# Mutating a nanobody against a cyanobacterial transcription regulator

The nanobody covered a largely helical surface where glutamates lie among aliphatic and aromatic side chains. The target was a transcription regulator with a helix-turn-helix domain from Cyanophyceae, possibly just one domain of the full protein. All structures and binding effects here are computed estimates, and only experiments could confirm them.

Target sequence: MTLTFNPEKYKELLTAYLPKIIKTEAENEEALAIVEDLMHRERSPEEDELYQLLITLIEKFEQEYYQINQQNNPQSMLLFLLDDSGKNKVDLQVFLGSESLVDNILNGKQKINIELSQKLGEFFNVEASLFHE

Starting nanobody: QVQLVESGGGLVQAGGSLRLSCAASGRGFILIAMGWFRQAPGKERDIVAAIFSLGGSTYYADSVKGRFTISRDNAKNTVYLQMNSLKPEDTAVYYCNARARDKETRRVYNSWGQGTQVTVSS

Predicted complex (target, then binder):
């Protein structure tokens, strides 16, 4: 076997697929689709490099979301995102326009409906579905 | 859809060991990750350990590092949790979880087992 890594071919693959840090389930599903295509065929050295890169990015995403408990507990998700993003409770109070609303969400006294999940998704720049039960 | 069956729970003295098993079955999915969560009475369900199918990395909660080991037997499509040096605070229902990609819809979903009781007596 005399195949060697070709930087120009790898550059073309990166340009075609545009791999990036995965922040949402939709982005994760896109990365998984590419991985699924690549896993079922004989890969060039360049394709194998892209494959391993995507697996690394997917596992980073999966590890982060395993750490925050995946039982669809939106209050726990909200607490995690406040801590991870560096945004604080006051920033959220200003964004939502109500101190009592934020307190009630965090205490579990207020359900996160679809409208609220969309606003929280906007605030954190994440998918609203992260806050769905 | 992936279906998960746990086994291996029971009663054990503090300092003892147990090994939990979780067998995954079904068709039309790619396993992304499998893991163990636990829930003690009156508490939320917490992550214990996870193993990632594509790259094989592992994750452990701080409370179990050095005592618990997660592993996978790809031939049996089964994940194990070896629990050593058990403490009374490890008492909980342990749930197997899988994150899977549905090959038809291309969506990622979670699947949960029924749970198995682990009780550690002092």
């Amino acid at each position: 076997m005399t195949l060697t890594f070709n930087p120009e071919k790898y550059k073309e693959l990166l340009t075609a697929y545009l791999p990036k840090i995965i922040k949402t389930e939709a982005e994760n599903e896109e990365a998984l689709a590419i991985v699924e295509d690549l896993m079922h065929r004989e890969r060039s050295p360049e394709e194998d490099e892209l494959y391993q890169l995507l697996i690394t990015l997917i596992e980073k995403f999966e590890q982060e979301y395993y750490q925050i408990n995946q039982q669809n507990n939106p209050q726990s998700m909200l607490l995690f995102l406040l801590d991870d993003s560096g945004k604080n409770k006051v920033d959220l109070q200003v964004f939502l326009g109500s101190e009592s609303l934020v307190d009630n969400i965090l205490n579990g006294k207020q359900k996160i409906n679809i409208e609220l999940s969309q606003k929280l998704g906007e605030f954190f720049n994440v998918e609203a579905s992260l806050f769905h039960e | 859809q992936v279906q998960l069956v746990e086994s291996g729970g029971g009663l054990v003295q503090a300092g003892g060991s147990l090994r939990l098993s979780c067998a995954a079955s079904g068709r039309g999915f790619i396993l992304i990750a499998m893991g163990w969560f636990r829930q003690a009475p009156g508490k939320e369900r917490d992550i214990v350990a996870a193993i990632f199918s594509l790259g094989g990395s592992t994750y452990y909660a701080d409370s179990v590092k050095g005592r618990f080991t997660i592993s996978r037997d790809n031939a049996k499509n089964t994940v194990y949790l070896q629990m050593n040096s058990l403490k009374p605070e490890d008492t909980a229902v342990y749930y197997c979880n899988a994150r899977a990609r549905d090959k038809e819809t291309r969506r990622v979903y979670n699947s949960w087992g029924q749970g198995t009781q682990v009780t550690v007596s002092s």

Numbering is sequential along each chain, without an antibody scheme. Every mutation was in the binder, and each design was made from and compared with the current lead, initially the starting nanobody.

## 1. Y59W/K103L

The binder's Tyr59, in CDR2, rested against target Gln67, while Lys103 in CDR3 only grazed target Glu36. The double mutant was a better predicted binder and became the current lead.

Trp59 reached both Gln63 and Gln67 of the target, whereas Leu103 made no lasting contact. The broader indole may have helped by covering more surface, but the mutations were not separated here.

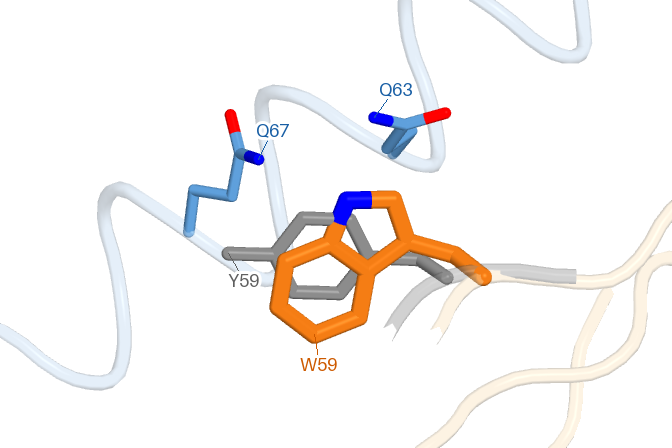
Y59W beside target Gln63 and Gln67, with the old side chain gray, the new one orange and target residues blue. Here and below, any dashes link polar atoms that lie close in one sampled model; the discussion ignores those that don't recur across predictions.

## 2. N97E/R99H

In CDR3, Asn97 hydrogen-bonded to target Tyr66. Arg99 formed salt bridges with target Glu25 and Glu62 and lay against Tyr65 and Tyr66. Replacing both gave a much poorer predicted binder.

No reliable bound arrangement emerged. Adding a carboxylate while removing a positive charge plausibly suited this acidic surface badly, though either mutation could have been responsible.

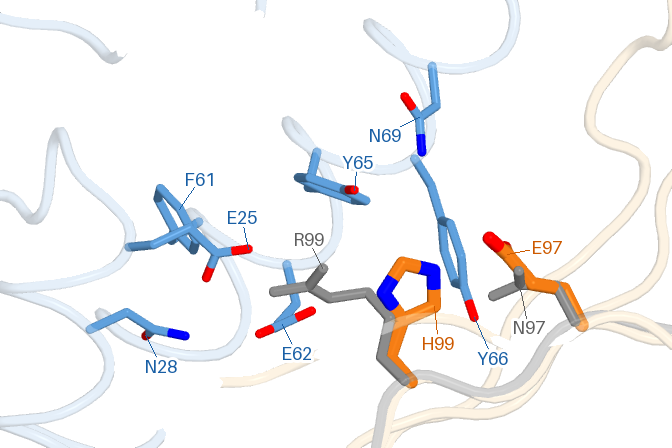
N97E/R99H shown with target Glu25, Glu62, Tyr65 and Tyr66.

## 3. G35P

Gly35, at the end of CDR1, made a backbone hydrogen bond to target Tyr66. With proline there, the nanobody was a better predicted binder, and this design became the current lead.

Pro35 packed against Tyr66 and the binder shifted. Its Ala33, Ala50 and Phe52 left that tyrosine, while its Ile47 reached target Ile68 and its Ile30 met target Glu36 and Met39. The new nonpolar contacts probably outweighed the lost hydrogen bond.

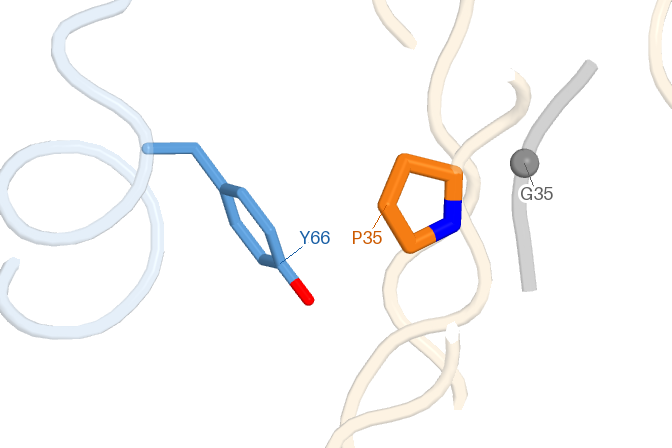
G35P next to target Tyr66.

## 4. P35G/W59Y

Two binder positions returned to their starting residues: Pro35, which touched target Tyr66, and Trp59, which now lay on target Ile68. The result was a far poorer predicted binder.

Gly35 scarcely reached Tyr66, and Tyr59 sat on target Gln63. The binder's Ile30 and Ile47 lost the contacts gained in design 3, suggesting a slide back toward the earlier arrangement.

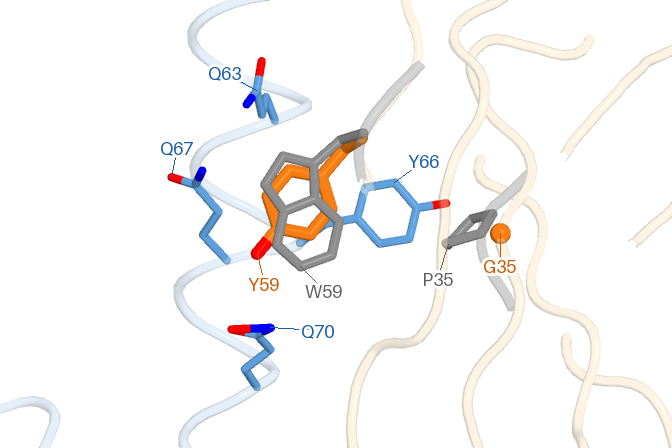
P35G/W59Y with target Gln63, Tyr66, Gln67 and Gln70.

## 5. W59Y

Here Pro35 stayed, and only Trp59, lying on target Ile68, was changed. This too was a much poorer predicted binder.

Tyr59 settled on target Gln67. The binder's Ile47 and Phe52 also left Ile68, and its Asn97 lost the hydrogen bond to target Tyr66. In this background, the larger ring seemed necessary to hold the cluster around Ile68 together.

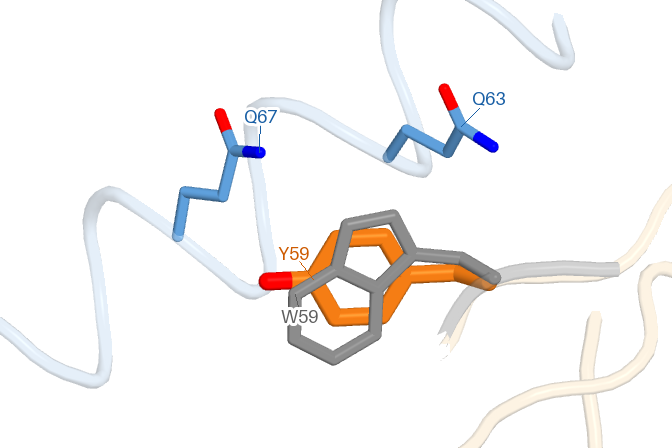
W59Y near target Gln63 and Gln67.

## 6. R101Y

In the current lead, Arg101 of CDR3 formed a salt bridge with target Glu36, hydrogen-bonded to the backbone of Glu29, and lay across Leu32 and Ala33. Tyrosine made a better predicted binder, which took over as the current lead.

Tyr101 covered target Glu29, Leu32 and Ala33, and the binder's Arg107 gained packing against Glu29. A flat ring apparently suited this partly nonpolar stretch of helix well enough to offset the lost polar bonds.

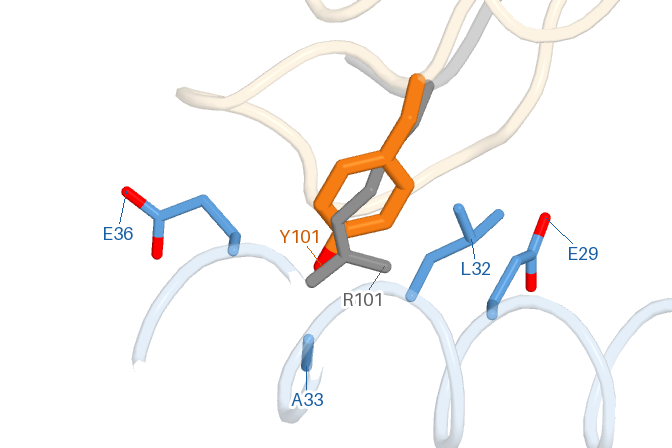
R101Y against target Glu29, Leu32, Ala33 and Glu36.

## 7. R99L

The binder's Arg99 bridged target Glu25 and Glu62 while leaning on Tyr65 and Tyr66. The leucine variant was a poorer predicted binder.

Leu99 kept both tyrosine contacts but neither salt bridge, and the binder's Tyr101 came off target Glu29. Nonpolar packing alone seemed unable to replace the charge.

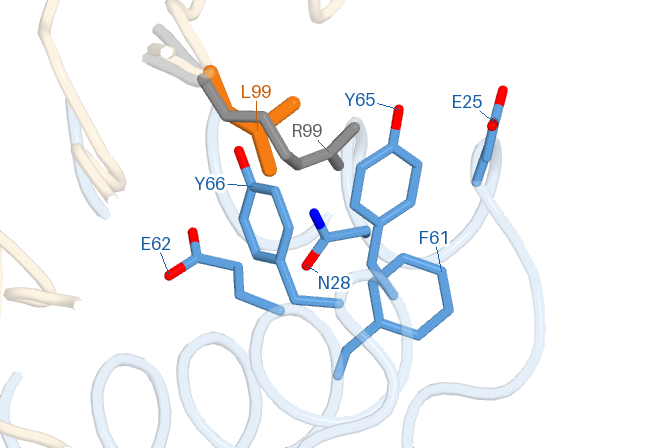
R99L among target Glu25, Glu62, Tyr65 and Tyr66.

## 8. P35F/F52H

The binder's Pro35 touched target Tyr66, and Phe52 in CDR2 lay against target Glu59, Glu62, Gln63 and Ile68. Together the mutations produced a far poorer predicted binder.

Phe35 reached target Tyr65 and Tyr66, and His52 traded Ile68 for Tyr66. The binder moved, pulling its Phe37 off Tyr66 and its Trp59 off Ile68. Extra bulk at 35 or greater polarity at 52 could have caused this.

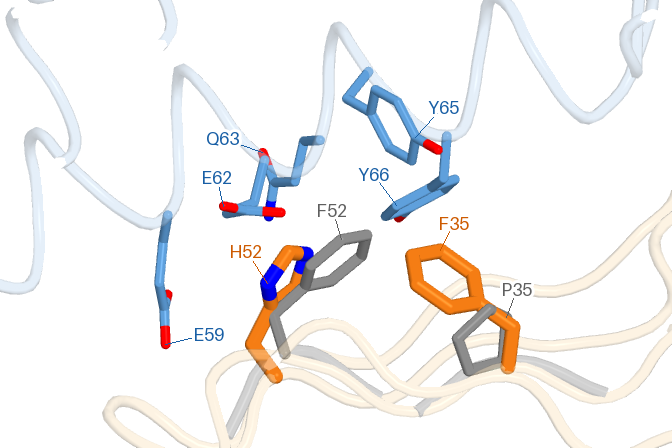
P35F/F52H with target Glu59, Glu62, Gln63, Tyr65 and Tyr66.

## 9. R99Q

Glutamine offered a neutral, polar replacement for the binder's Arg99, the partner of target Glu25 and Glu62. It gave a poorer predicted binder.

Like leucine, Gln99 retained target Tyr65 and Tyr66 without the salt bridges. A new hydrogen bond from the binder's Asn110 to Tyr66 did not compensate, again pointing to the value of arginine's charge and reach.

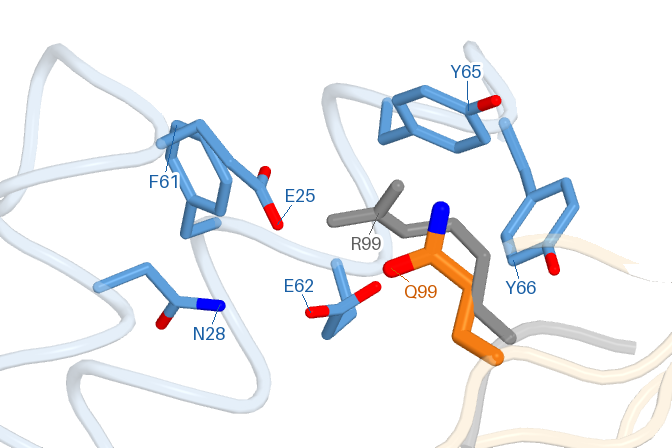
R99Q among target Glu25, Glu62, Tyr65 and Tyr66.

## 10. N97W

The binder's Asn97 both packed against target Tyr66 and hydrogen-bonded to it. With tryptophan in its place, the design was a poorer predicted binder.

Trp97 found target Tyr65 and Phe80 instead, but the nanobody shifted and its Phe52 and Trp59 left target Ile68. The indole was probably too large to fit without disturbing the existing interface.

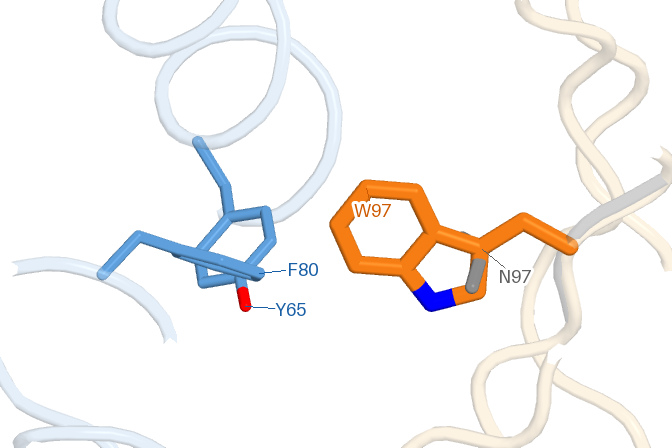
N97W beside target Tyr65 and Phe80.

## 11. S57Y/W59Y

In CDR2, Ser57 hydrogen-bonded to target Glu59 and Trp59 rested on target Ile68. The double mutant was neither a better nor a poorer predicted binder, so the current lead stood.

Tyr57 exchanged the hydrogen bond for packing on target Gln63, and Tyr59 stayed on Ile68. Keeping that contact may explain the contrast with design 5.

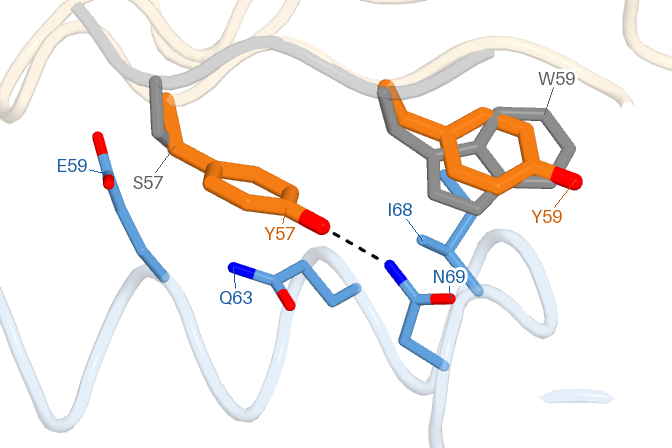
S57Y/W59Y with target Glu59, Gln63 and Ile68.

## 12. R99P

Proline replaced the binder's Arg99, which spanned target Glu25, Glu62, Tyr65 and Tyr66. This made a much poorer predicted binder.

Pro99 only brushed Tyr66, and the binder shifted, losing its Phe52 and Trp59 contacts with target Ile68. Proline gave up the tyrosine packing as well as the charge and may have strained the backbone, which would explain why it cost more than leucine or glutamine.

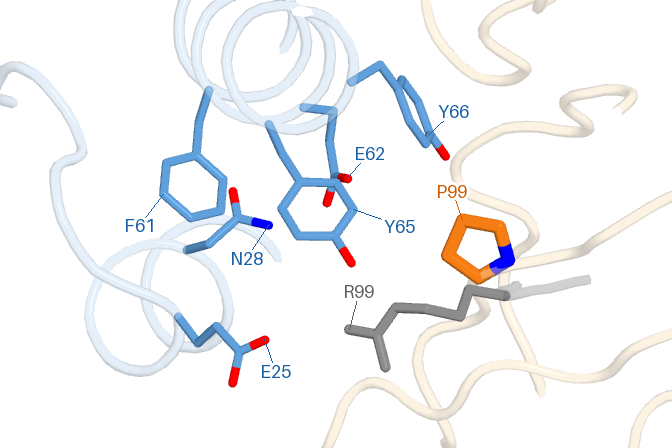
R99P among target Glu25, Glu62, Tyr65 and Tyr66.

## 13. I30Q/R99I

Ile30 in CDR1 lay against target Glu36 and Met39, while the binder's Arg99 paired with target Glu25 and Glu62. Mutating both yielded a far poorer predicted binder.

The complex could not be modelled with confidence. Losing the arginine likely contributed, as in the single mutants, but the share due to Gln30 remained unknown.

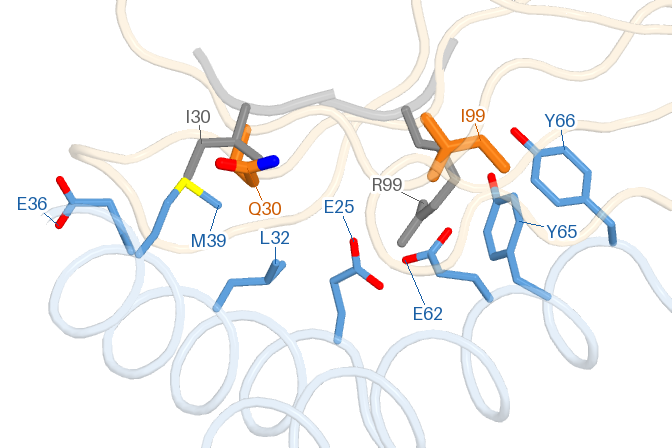
I30Q/R99I shown with target Glu25, Glu36, Met39 and Glu62.

## 14. I30L

The binder's Ile30, touching target Glu36 and Met39, became its isomer leucine. The design was about as good a predicted binder as the current lead, which was retained.

Leu30 kept Met39 and let go of Glu36, suggesting that the latter contact added little.

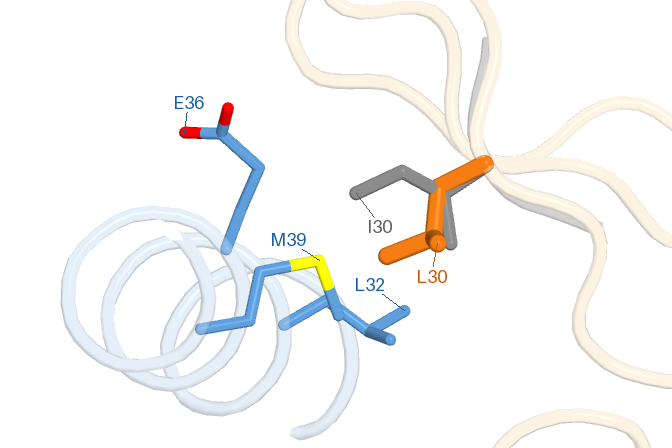
I30L near target Leu32, Glu36 and Met39.

## 15. F52E

The binder's Phe52 covered target Glu59, Glu62, Gln63 and Ile68. Glutamate there gave a much poorer predicted binder.

Glu52 sat close to the like charge of target Glu59. The nanobody moved, its Pro35 and Phe37 leaving target Tyr66 and its Trp59 leaving Ile68. Repulsion and loss of the ring probably both mattered.

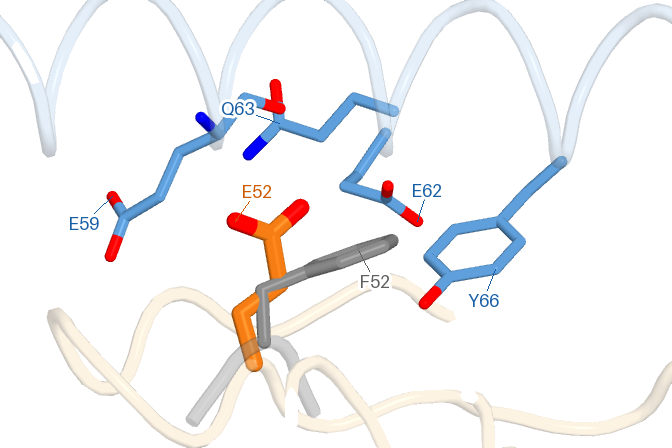
F52E facing target Glu59, Glu62, Gln63 and Tyr66.

## 16. W59Y

The binder's Trp59, on target Ile68, was again mutated alone, now with Tyr101 present. This time the variant was a comparable predicted binder, and the current lead kept its tryptophan.

Tyr59 held on to Ile68, as in design 11. Only R101Y distinguished this sequence from design 5, so Tyr101 may have steadied the arrangement enough for a smaller ring to serve.

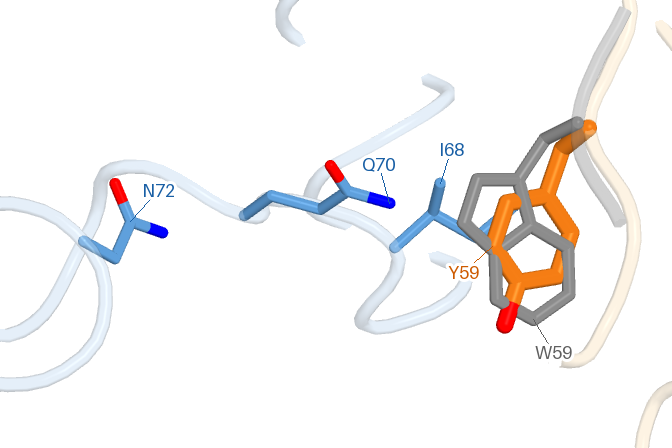
W59Y beside target Ile68, Gln70 and Asn72.

## 17. I32V

The binder's Ile32, in CDR1, touched target Leu32 and Glu62. Shortening it to valine left an essentially equivalent predicted binder, and the current lead was unchanged.

Val32 kept both contacts, so the extra carbon appeared dispensable.

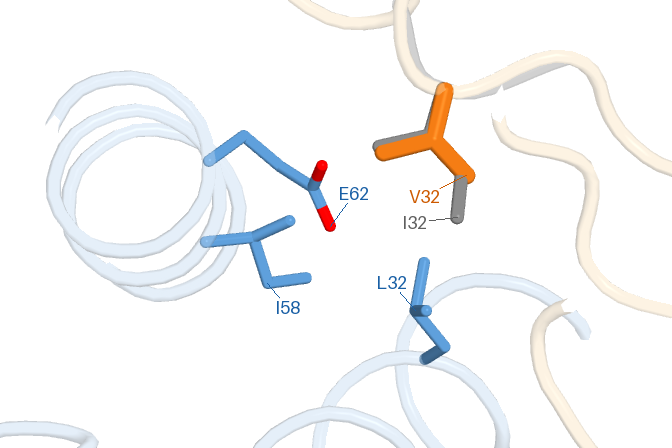
I32V with target Leu32, Ile58 and Glu62.

## 18. Y101F/V108Y

In CDR3, Tyr101 covered target Glu29, Leu32 and Ala33, and Val108 packed on Glu29 and made a backbone hydrogen bond to it. The double mutant was a far poorer predicted binder.

Phe101 lost Ala33. Tyr108 reached target Glu25, Asn28 and Leu32 but lacked the backbone bond to Glu29. The binder shifted, losing contacts with target Met39, Tyr66 and Ile68. Crowding at 108 was a plausible cause, though the missing hydroxyl at 101 could not be excluded.

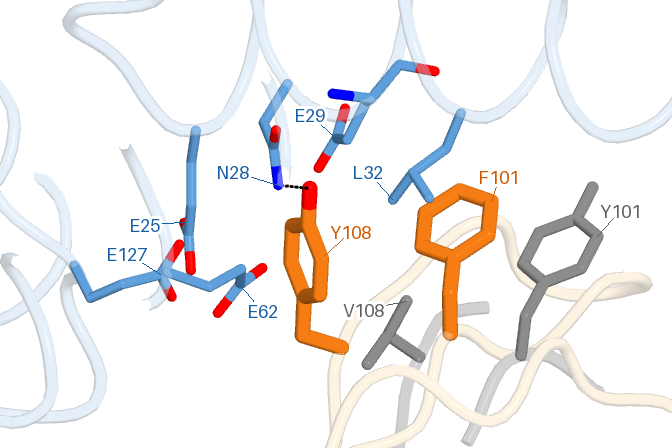
Y101F/V108Y with target Glu25, Asn28, Glu29 and Leu32.

## What this target wants from a binder

The best design overall was design 6, carrying G35P/Y59W/R101Y/K103L. It was a far better predicted binder than the starting nanobody, with a confidently modelled interface.

Final nanobody: QVQLVESGGGLVQAGGSLRLSCAASGRGFILIAMPWFRQAPGKERDIVAAIFSLGGSTWYADSVKGRFTISRDNAKNTVYLQMNSLKPEDTAVYYCNARAYDLETRRVYNSWGQGTQVTVSS

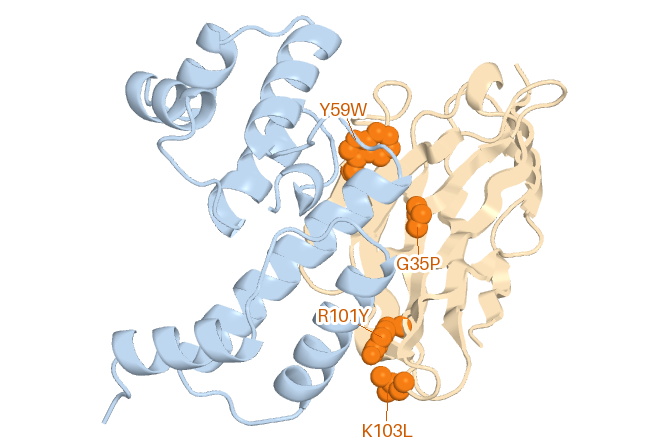
The final complex, with the target pale blue, the binder pale orange and side chains differing from the start as orange spheres.

The predictions favored close packing around target Tyr66 and Ile68. The binder's Pro35, Phe37 and small, hydrogen-bonding Asn97 met Tyr66, while its Ile47, Phe52 and an aromatic residue at 59 gathered on Ile68. Tryptophan was the safer choice at 59, since tyrosine matched it only with Tyr101 present.

Charge was favored in a specific place. Arginine at binder position 99, between target Glu25 and Glu62, outperformed every replacement tried, whereas at 101 tyrosine lying over target Leu32 and Ala33 was preferred to arginine. Binder positions 30 and 32 tolerated conservative aliphatic swaps, and Leu103 was never tested on its own.

The predictions argued against an acid at binder position 52, proline or other uncharged residues at 99, and a bulky ring at 97. Large side chains at 35 and 108 were also suspect, though tried only in pairs. New contacts did not pay off in designs that pulled the binder away from target Ile68.